The target is a UbiC transcription regulator-associated domain-containing protein.

Target sequence: MPEAHENSSEPHEPYEPHEPSESREPHEPRGPQDPHEPPTPRIRWTRPNLRYQWEKDRARFPKERRARSGVMEYDTGLPASELVFHASYRDVPADPALAAAFGVPEGTVLVERTYRTRPAAERAPLALVTSRLVRHMVAANPDLLTEAREPWPGGTPHQLATVGIELDRVEDRVTSRPPTAAEIRELDLPPGAAVLLLRKRCFDTAGRVVELSDITLPADRTELVFTTPLRPW

Starting nanobody, numbered sequentially along the chain: QVQLVESGGGLVQPGGRLRLSCAASGFTGNPNAMQWYRQSPGTERELVAAINKDGDVTDYGDSVKGRFTISRDNAKTTVYLEMNSLKPEDTATYYCSAITSGKRYWGRGTQVTVSS

Predicted starting complex, target first:
Amino acid sequence: MPEAHENSSEPHEPYEPHEPSESREPHEPRGPQDPHEPPTPRIRWTRPNLRYQWEKDRARFPKERRARSGVMEYDTGLPASELVFHASYRDVPADPALAAAFGVPEGTVLVERTYRTRPAAERAPLALVTSRLVRHMVAANPDLLTEAREPWPGGTPHQLATVGIELDRVEDRVTSRPPTAAEIRELDLPPGAAVLLLRKRCFDTAGRVVELSDITLPADRTELVFTTPLRPW
Amino acid sequence: QVQLVESGGGLVQPGGRLRLSCAASGFTGNPNAMQWYRQSPGTERELVAAINKDGDVTDYGDSVKGRFTISRDNAKTTVYLEMNSLKPEDTATYYCSAITSGKRYWGRGTQVTVSS
Repeated sequence: MPEAHENSSEPHEPYEPHEPSESREPHEPRGPQDPHEPPTPRIRWTRPNLRYQWEKDRARFPKERRARSGVMEYDTGLPASELVFHASYRDVPADPALAAAFGVPEGTVLVERTYRTRPAAERAPLALVTSRLVRHMVAANPDLLTEAREPWPGGTPHQLATVGIELDRVEDRVTSRPPTAAEIRELDLPPGAAVLLLRKRCFDTAGRVVELSDITLPADRTELVFTTPLRPW
Repeated sequence: QVQLVESGGGLVQPGGRLRLSCAASGFTGNPNAMQWYRQSPGTERELVAAINKDGDVTDYGDSVKGRFTISRDNAKTTVYLEMNSLKPEDTATYYCSAITSGKRYWGRGTQVTVSS
């Protein structure tokens, strides 16, 4: 019997991060389509700013709840089995611009975290993500200095909570430009597509910048959604 | 009630060694990460060593790498700091620390003095 496909208009439960169960082998691409069928559309997704509060709230949940689903599943609507995740860490010294953006001295060691999440059916990741933490702010939990525990249940908000850091606000700075040749290859961009450049700064309750991410998004299939609740009179 | 109690401090000559212990009680299970900090008069408290819950990942302050070793015994809920090749610059009050449920806890500290 066919099951009705239902568009949800109800608020989602908070996401729980998850470990991809089949991330070691990508799914094979679909075979050639019937030439009389239109090509399968590229996965399109939204990135809403309201997700930040949900991520913070999840940091307080037990691990089992934090492990169930991640932000990419939320944004794409895809199950974990259809996503392939990769993370890589390295220590880098802060150059003058990063040092200024963090409010730390030049040469301060950062933990630079490169993240890629790819729909298994596609060749390119959803975005190019470079995240940075200040090493000395997080070294009290050495698990934060290595990618060995990725994907981390509860993501960066929970990681920071394990060293006593509570997020207060997030600043998103968005620009656009033509892609570099490397971005065209890495994101599999169609001719004429632009990239959206998102610089995210996360501030703790003491006013420190505790995370800075540079996120390159394929403009042909990504929508940024900004919702600002207004107080009633 | 959560409690961290350090022991093993004392007076030692340069080049000597000491072993600090920190017994943790009142936690539900073993704390996720545990640390040693130190503070000399007129300075800020600095991280000396950190160890994760399983004991398989550690990190050290630059001035103590190669000389100090952190370890833990989860059966006893105790963290250790083995200090070798001690220098006068290592003179400080040493504090044990742990974080659970987003809250940091400190021990009372134990004095280490390196002097001839």

All structures here are computer-generated, and every effect on binding is predicted from them rather than measured.

## Positions 50, 54 and 102

What does Ala50Pro + Asp54Glu + Gly102Glu do to the starting nanobody? It becomes far less likely to bind, by the model, so the start remains the working design. In CDR2, Ala50 rests against target Ala140 and Pro142, and Asp54 forms a salt bridge with target Arg149. In CDR3, Gly102 grazes target Ala161 and Gly164. The variant cannot be placed reliably, and no single substitution can be blamed.

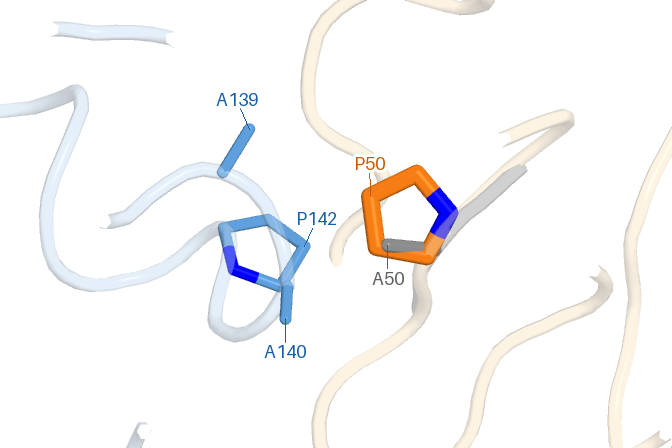
Ala50Pro overlaid on the earlier pose near target Ala140 and Pro142, with the old side chain gray, the new one orange and target residues blue. Only one of the repeated predictions is pictured each time, with dashes for its possible hydrogen bonds; the discussion ignores those that don't recur across predictions.

## Histidine at 59

How does Asp59His fare in CDR2? The model makes binding less likely, and Asp59 stays. That aspartate pairs with target Arg135 and packs against target Leu145. The new contacts are uncertain, but a mostly neutral histidine would presumably forfeit the salt bridge.

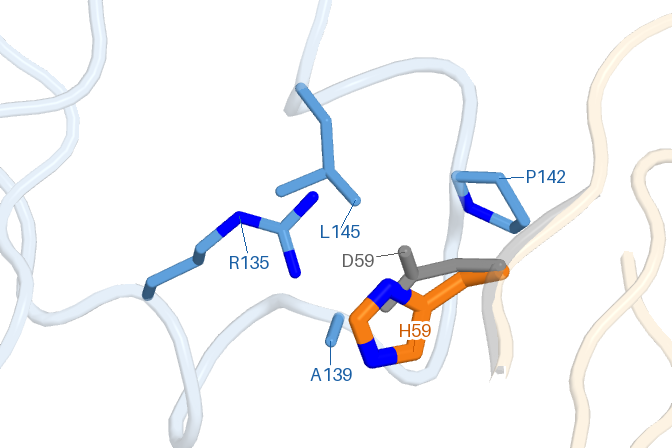
Asp59His on the earlier pose, beside target Arg135 and Leu145.

## Positions 52, 54 and 104

What follows from Asn52Arg + Asp54Val + Arg104Gly? Predicted binding is far less likely, and the variant is dropped. Asn52 in CDR2 hydrogen-bonds to target Asp143, while Arg104 in CDR3 only brushes the target. No dependable pose emerges, though removing Asp54's negative charge and adding a positive one near target Arg149 could both hurt.

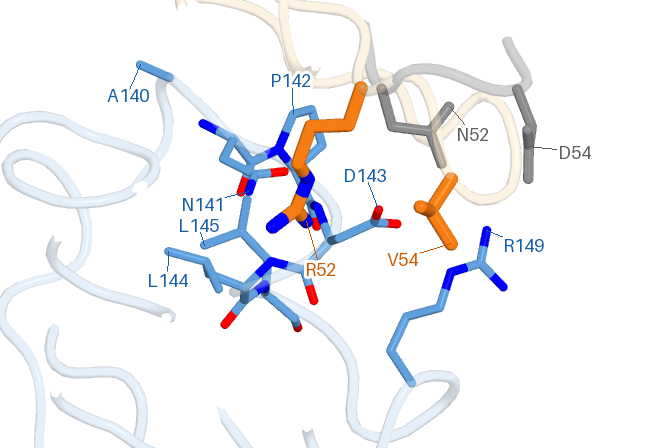
Asn52Arg + Asp54Val on the earlier pose, with target Asp143 and Arg149.

## Phenylalanine at 51

And Ile51Phe, in CDR2? This variant is far less likely to bind, by the model, so Ile51 is retained. It hardly meets target Pro142, and the variant's placement is unresolved, so contacts do not explain the loss.

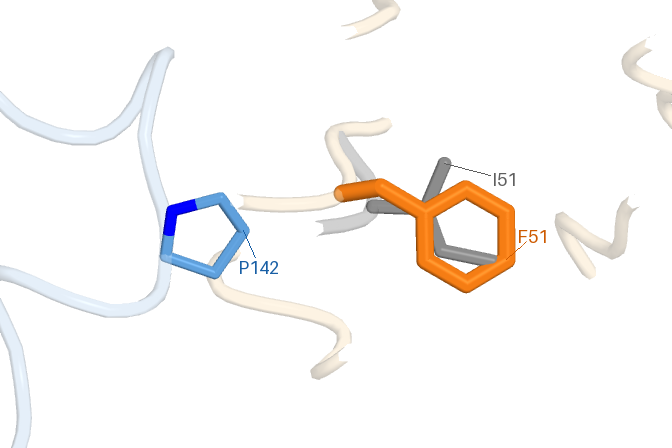
Ile51Phe on the earlier pose, near target Pro142.

## Positions 51, 59 and 99

Where does Ile51Val + Asp59Ser + Ile99Pro lead? The modelled chance of binding falls steeply, leaving the working design unchanged. Ile99 in CDR3 lies against target Thr162 and Val163. Proline might distort that loop, and serine lacks the charge to pair with target Arg135, but without a trustworthy pose both explanations are guesses.

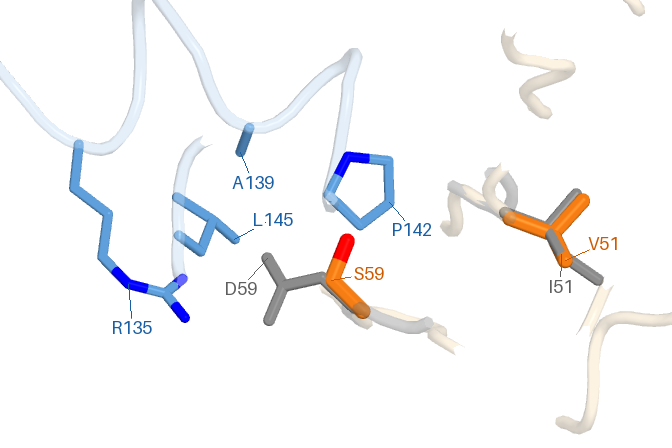
Ile51Val + Asp59Ser on the earlier pose, with target Arg135, Pro142 and Leu145.

## Positions 50, 57 and 102

What should we expect of Ala50Trp + Val57Ile + Gly102Leu? The model finds it far less likely to bind, and it is set aside. Binder Ala50 and Val57 both sit against target Pro142. Tryptophan may be too large for alanine's space, although the variant has no clear pose and the three effects cannot be separated.

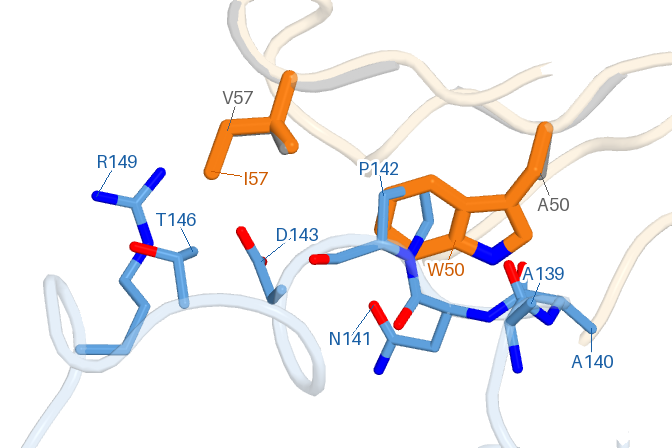
Ala50Trp + Val57Ile on the earlier pose, around target Ala140 and Pro142.

## Phenylalanine at 52

What happens with Asn52Phe alone? Binding becomes far less likely in the model, and Asn52 stays. The new arrangement is uncertain, but a phenyl ring cannot reproduce the amide's hydrogen bond to target Asp143.

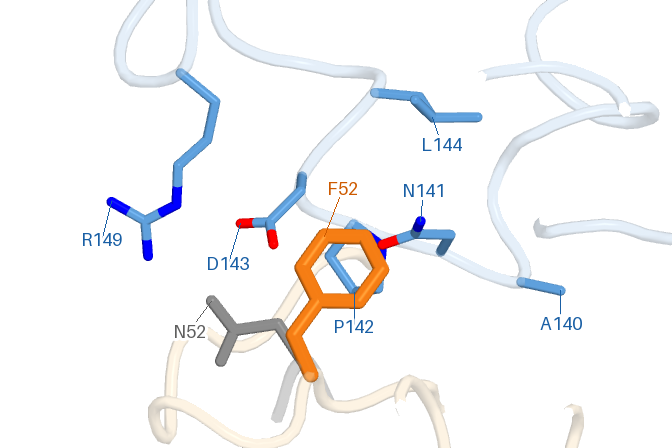
Asn52Phe on the earlier pose, near target Pro142 and Asp143.

## Tyrosine at 52

How about Asn52Tyr? It too is predicted to be far less likely to bind, and is discarded. Tyrosine can donate a hydrogen bond, yet no settled pose appears. Arginine, phenylalanine and tyrosine are all larger than asparagine, suggesting that the space beside target Asp143 suits a compact polar group.

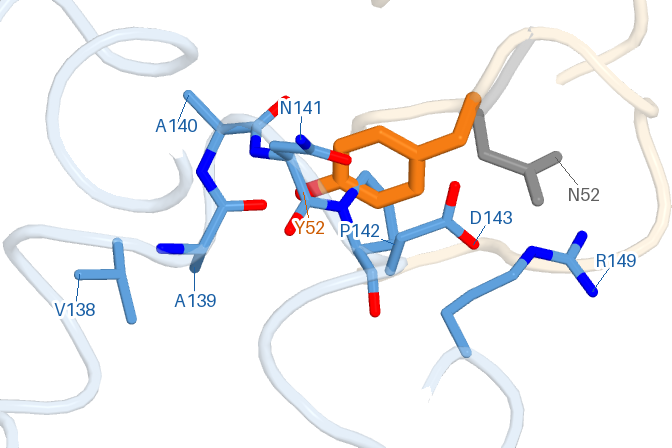
Asn52Tyr on the earlier pose, near target Asn141, Pro142 and Asp143.

## Tyrosine at 32

What does Asn32Tyr do in CDR1? By the model, this variant is far more likely to bind, and it becomes the working design. Asn32 has no consistent partner, whereas Tyr32 packs against target His158 and Thr162. The ring probably spans a gap to this helical surface that the shorter amide leaves open.

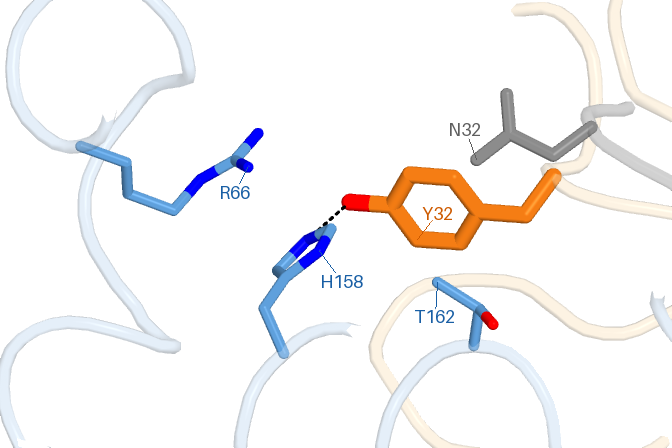
Asn32Tyr with target Arg66, His158 and Thr162.

## Positions 33, 51 and 59

With Tyr32 in place, how does Ala33Val + Ile51Trp + Asp59Pro compare? Its predicted likelihood of binding is much lower, and none of the three is kept. Ala33 in CDR1 nestles against target Asn141. The variant's contacts are unknown, but crowding at binder positions 33 and 51 or loss of the bridge to target Arg135 could contribute.

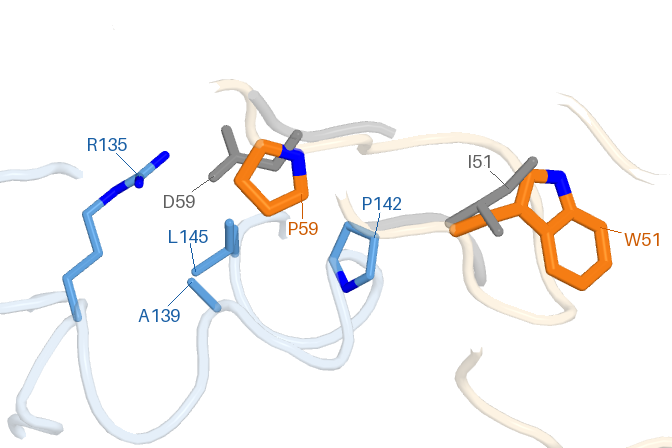
Ile51Trp + Asp59Pro on the earlier pose, with target Arg135, Pro142 and Leu145.

## Serine at 54

What is the effect of Asp54Ser? The nanobody is far less likely to bind, according to the model, so Asp54 remains. Its salt bridge with target Arg149 dwindles to a glancing contact with serine. Polarity alone seems a poor replacement for negative charge here.

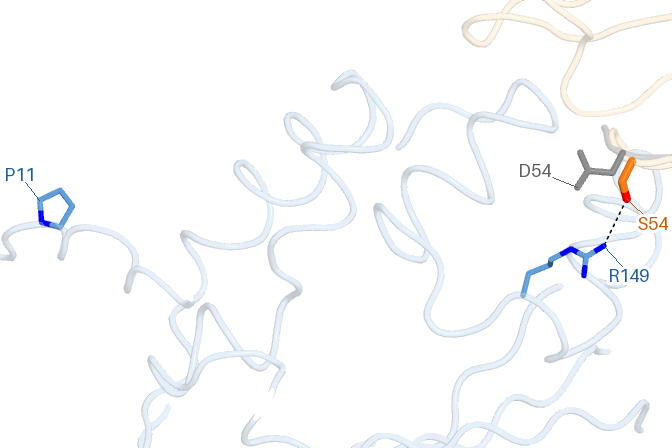
Asp54Ser with target Pro11 and Arg149.

## Glutamate at 59

And Asp59Glu? Modelled binding is about as likely as before, and the working design keeps aspartate. Glutamate preserves the salt bridge to target Arg135 and the packing on target Leu145, while adding contact with target Pro142. Set beside the histidine result, this suggests that charge matters more than length.

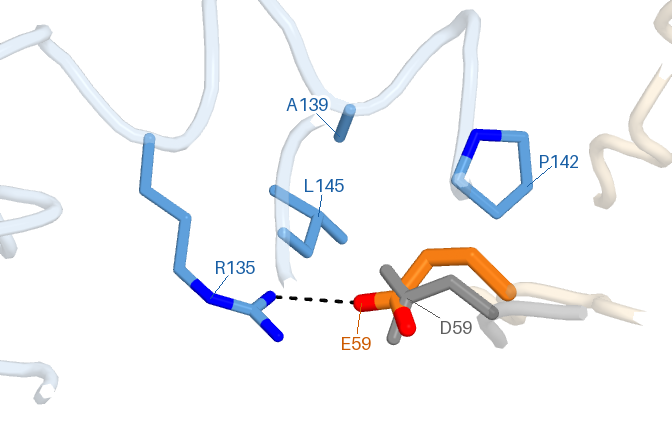
Asp59Glu with target Arg135, Pro142 and Leu145.

## Leucine at 102

How does Gly102Leu behave on its own? The model rates binding more likely, and Leu102 is carried forward. Where glycine only skims the surface, leucine packs against target Ala161, Gly164, Ile165 and Glu166, and its backbone hydrogen-bonds to that of Ala161. The side chain plausibly settles CDR3 where the target helix gives way to a loop. The earlier loss with Gly102Leu may therefore stem from its companions, though that variant also lacks Tyr32.

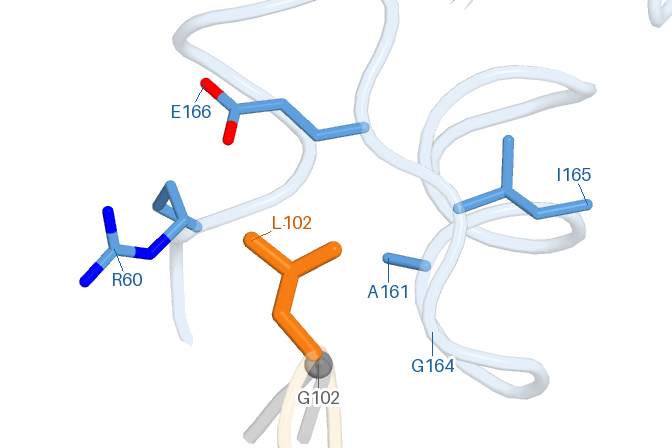
Gly102Leu with target Ala161, Gly164, Ile165 and Glu166.

## Positions 57, 58 and 101

What comes of Val57Ala + Thr58Ser + Ser101Ile? It is more likely to bind, by the model, and all three join the working design. In CDR3, Ser101 scarcely reaches target Ala161, while Ile101 packs on both that residue and target His158. In CDR2, Ala57 gives up valine's packing on target Pro142, and position 58 stays marginal. The added nonpolar contact is a plausible source of the gain, but no variant isolates it.

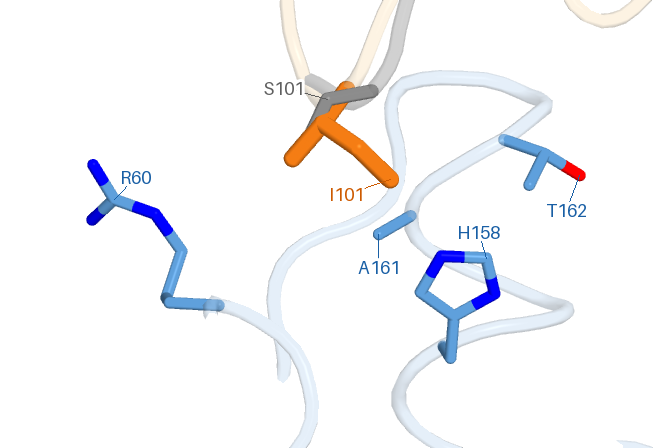
Ser101Ile with target His158, Ala161 and Thr162.

## Positions 52, 56 and 104

How does the design respond to Asn52Asp + Asp56Tyr + Arg104Gln? Binding is computed to be far less likely, and the variant is not adopted. Asp56 in CDR2 bridges to target Arg149, despite lying near the like charge of target Asp143. Tyrosine would lose that bridge, and binder Asp52 might repel target Asp143, but there is no reliable pose to confirm either.

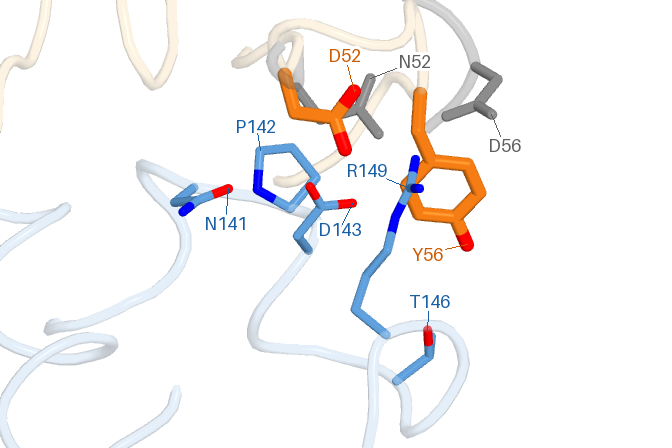
Asn52Asp + Asp56Tyr on the earlier pose, with target Asp143 and Arg149.

## Positions 32, 99 and 102

What about Tyr32Asn + Ile99Phe + Leu102Asn? The model judges it less likely to bind, so the working design stands. Asn32 loses tyrosine's packing and the hydrogen bond it now makes to target His158. Phe99 touches target Val163 and Gly164 instead of Thr162 and Val163. Asn102 keeps the backbone hydrogen bond but sheds leucine's packing. Reduced packing probably matters, though each substitution's share is unknown.

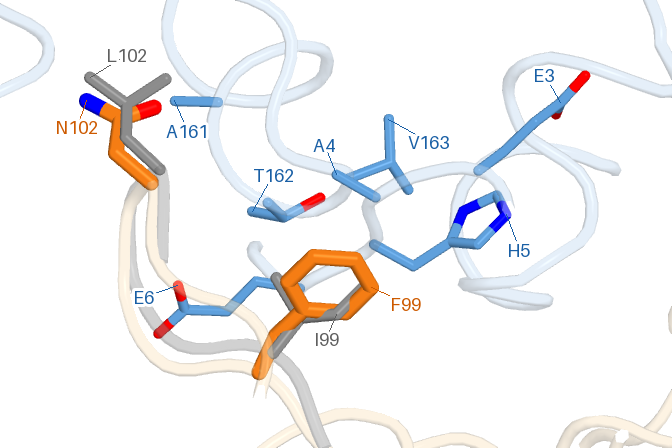
Ile99Phe + Leu102Asn with target Ala161, Thr162 and Val163.

## What this target wants

The best design carries Asn32Tyr + Val57Ala + Thr58Ser + Ser101Ile + Gly102Leu. By the model, it is far more likely to bind than the start, and its interface is predicted with confidence.

Its sequence: QVQLVESGGGLVQPGGRLRLSCAASGFTGNPYAMQWYRQSPGTERELVAAINKDGDASDYGDSVKGRFTISRDNAKTTVYLEMNSLKPEDTATYYCSAITILKRYWGRGTQVTVSS

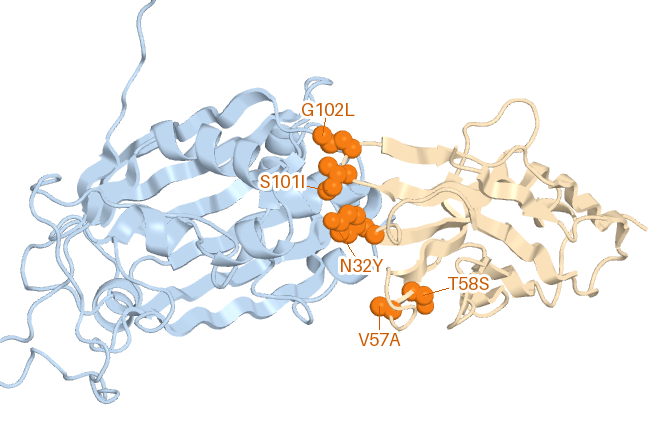
The final complex, with the target pale blue, the binder pale orange and side chains that differ from the start as orange spheres.

The predictions favor large side chains that pack along the target from His158 to Glu166: tyrosine at binder position 32 and leucine at 102, each supported by a single substitution, and less certainly isoleucines at 99 and 101. They also favor acids facing the target's arginines, with aspartate at 54 and probably 56 for Arg149, and either aspartate or glutamate at 59 for Arg135.

Around target Ala139 to Asp143, the favored design keeps compact Ala33, Ala50 and hydrogen-bonding Asn52, along with contacts from Gln35 and Leu47, which are never varied. The predictions argue against neutralizing the acids or putting aromatic rings at binder positions 51 and 52. Prolines at 50, 59 or 99 and tryptophan at 50 also merit caution, though they appear only alongside other substitutions.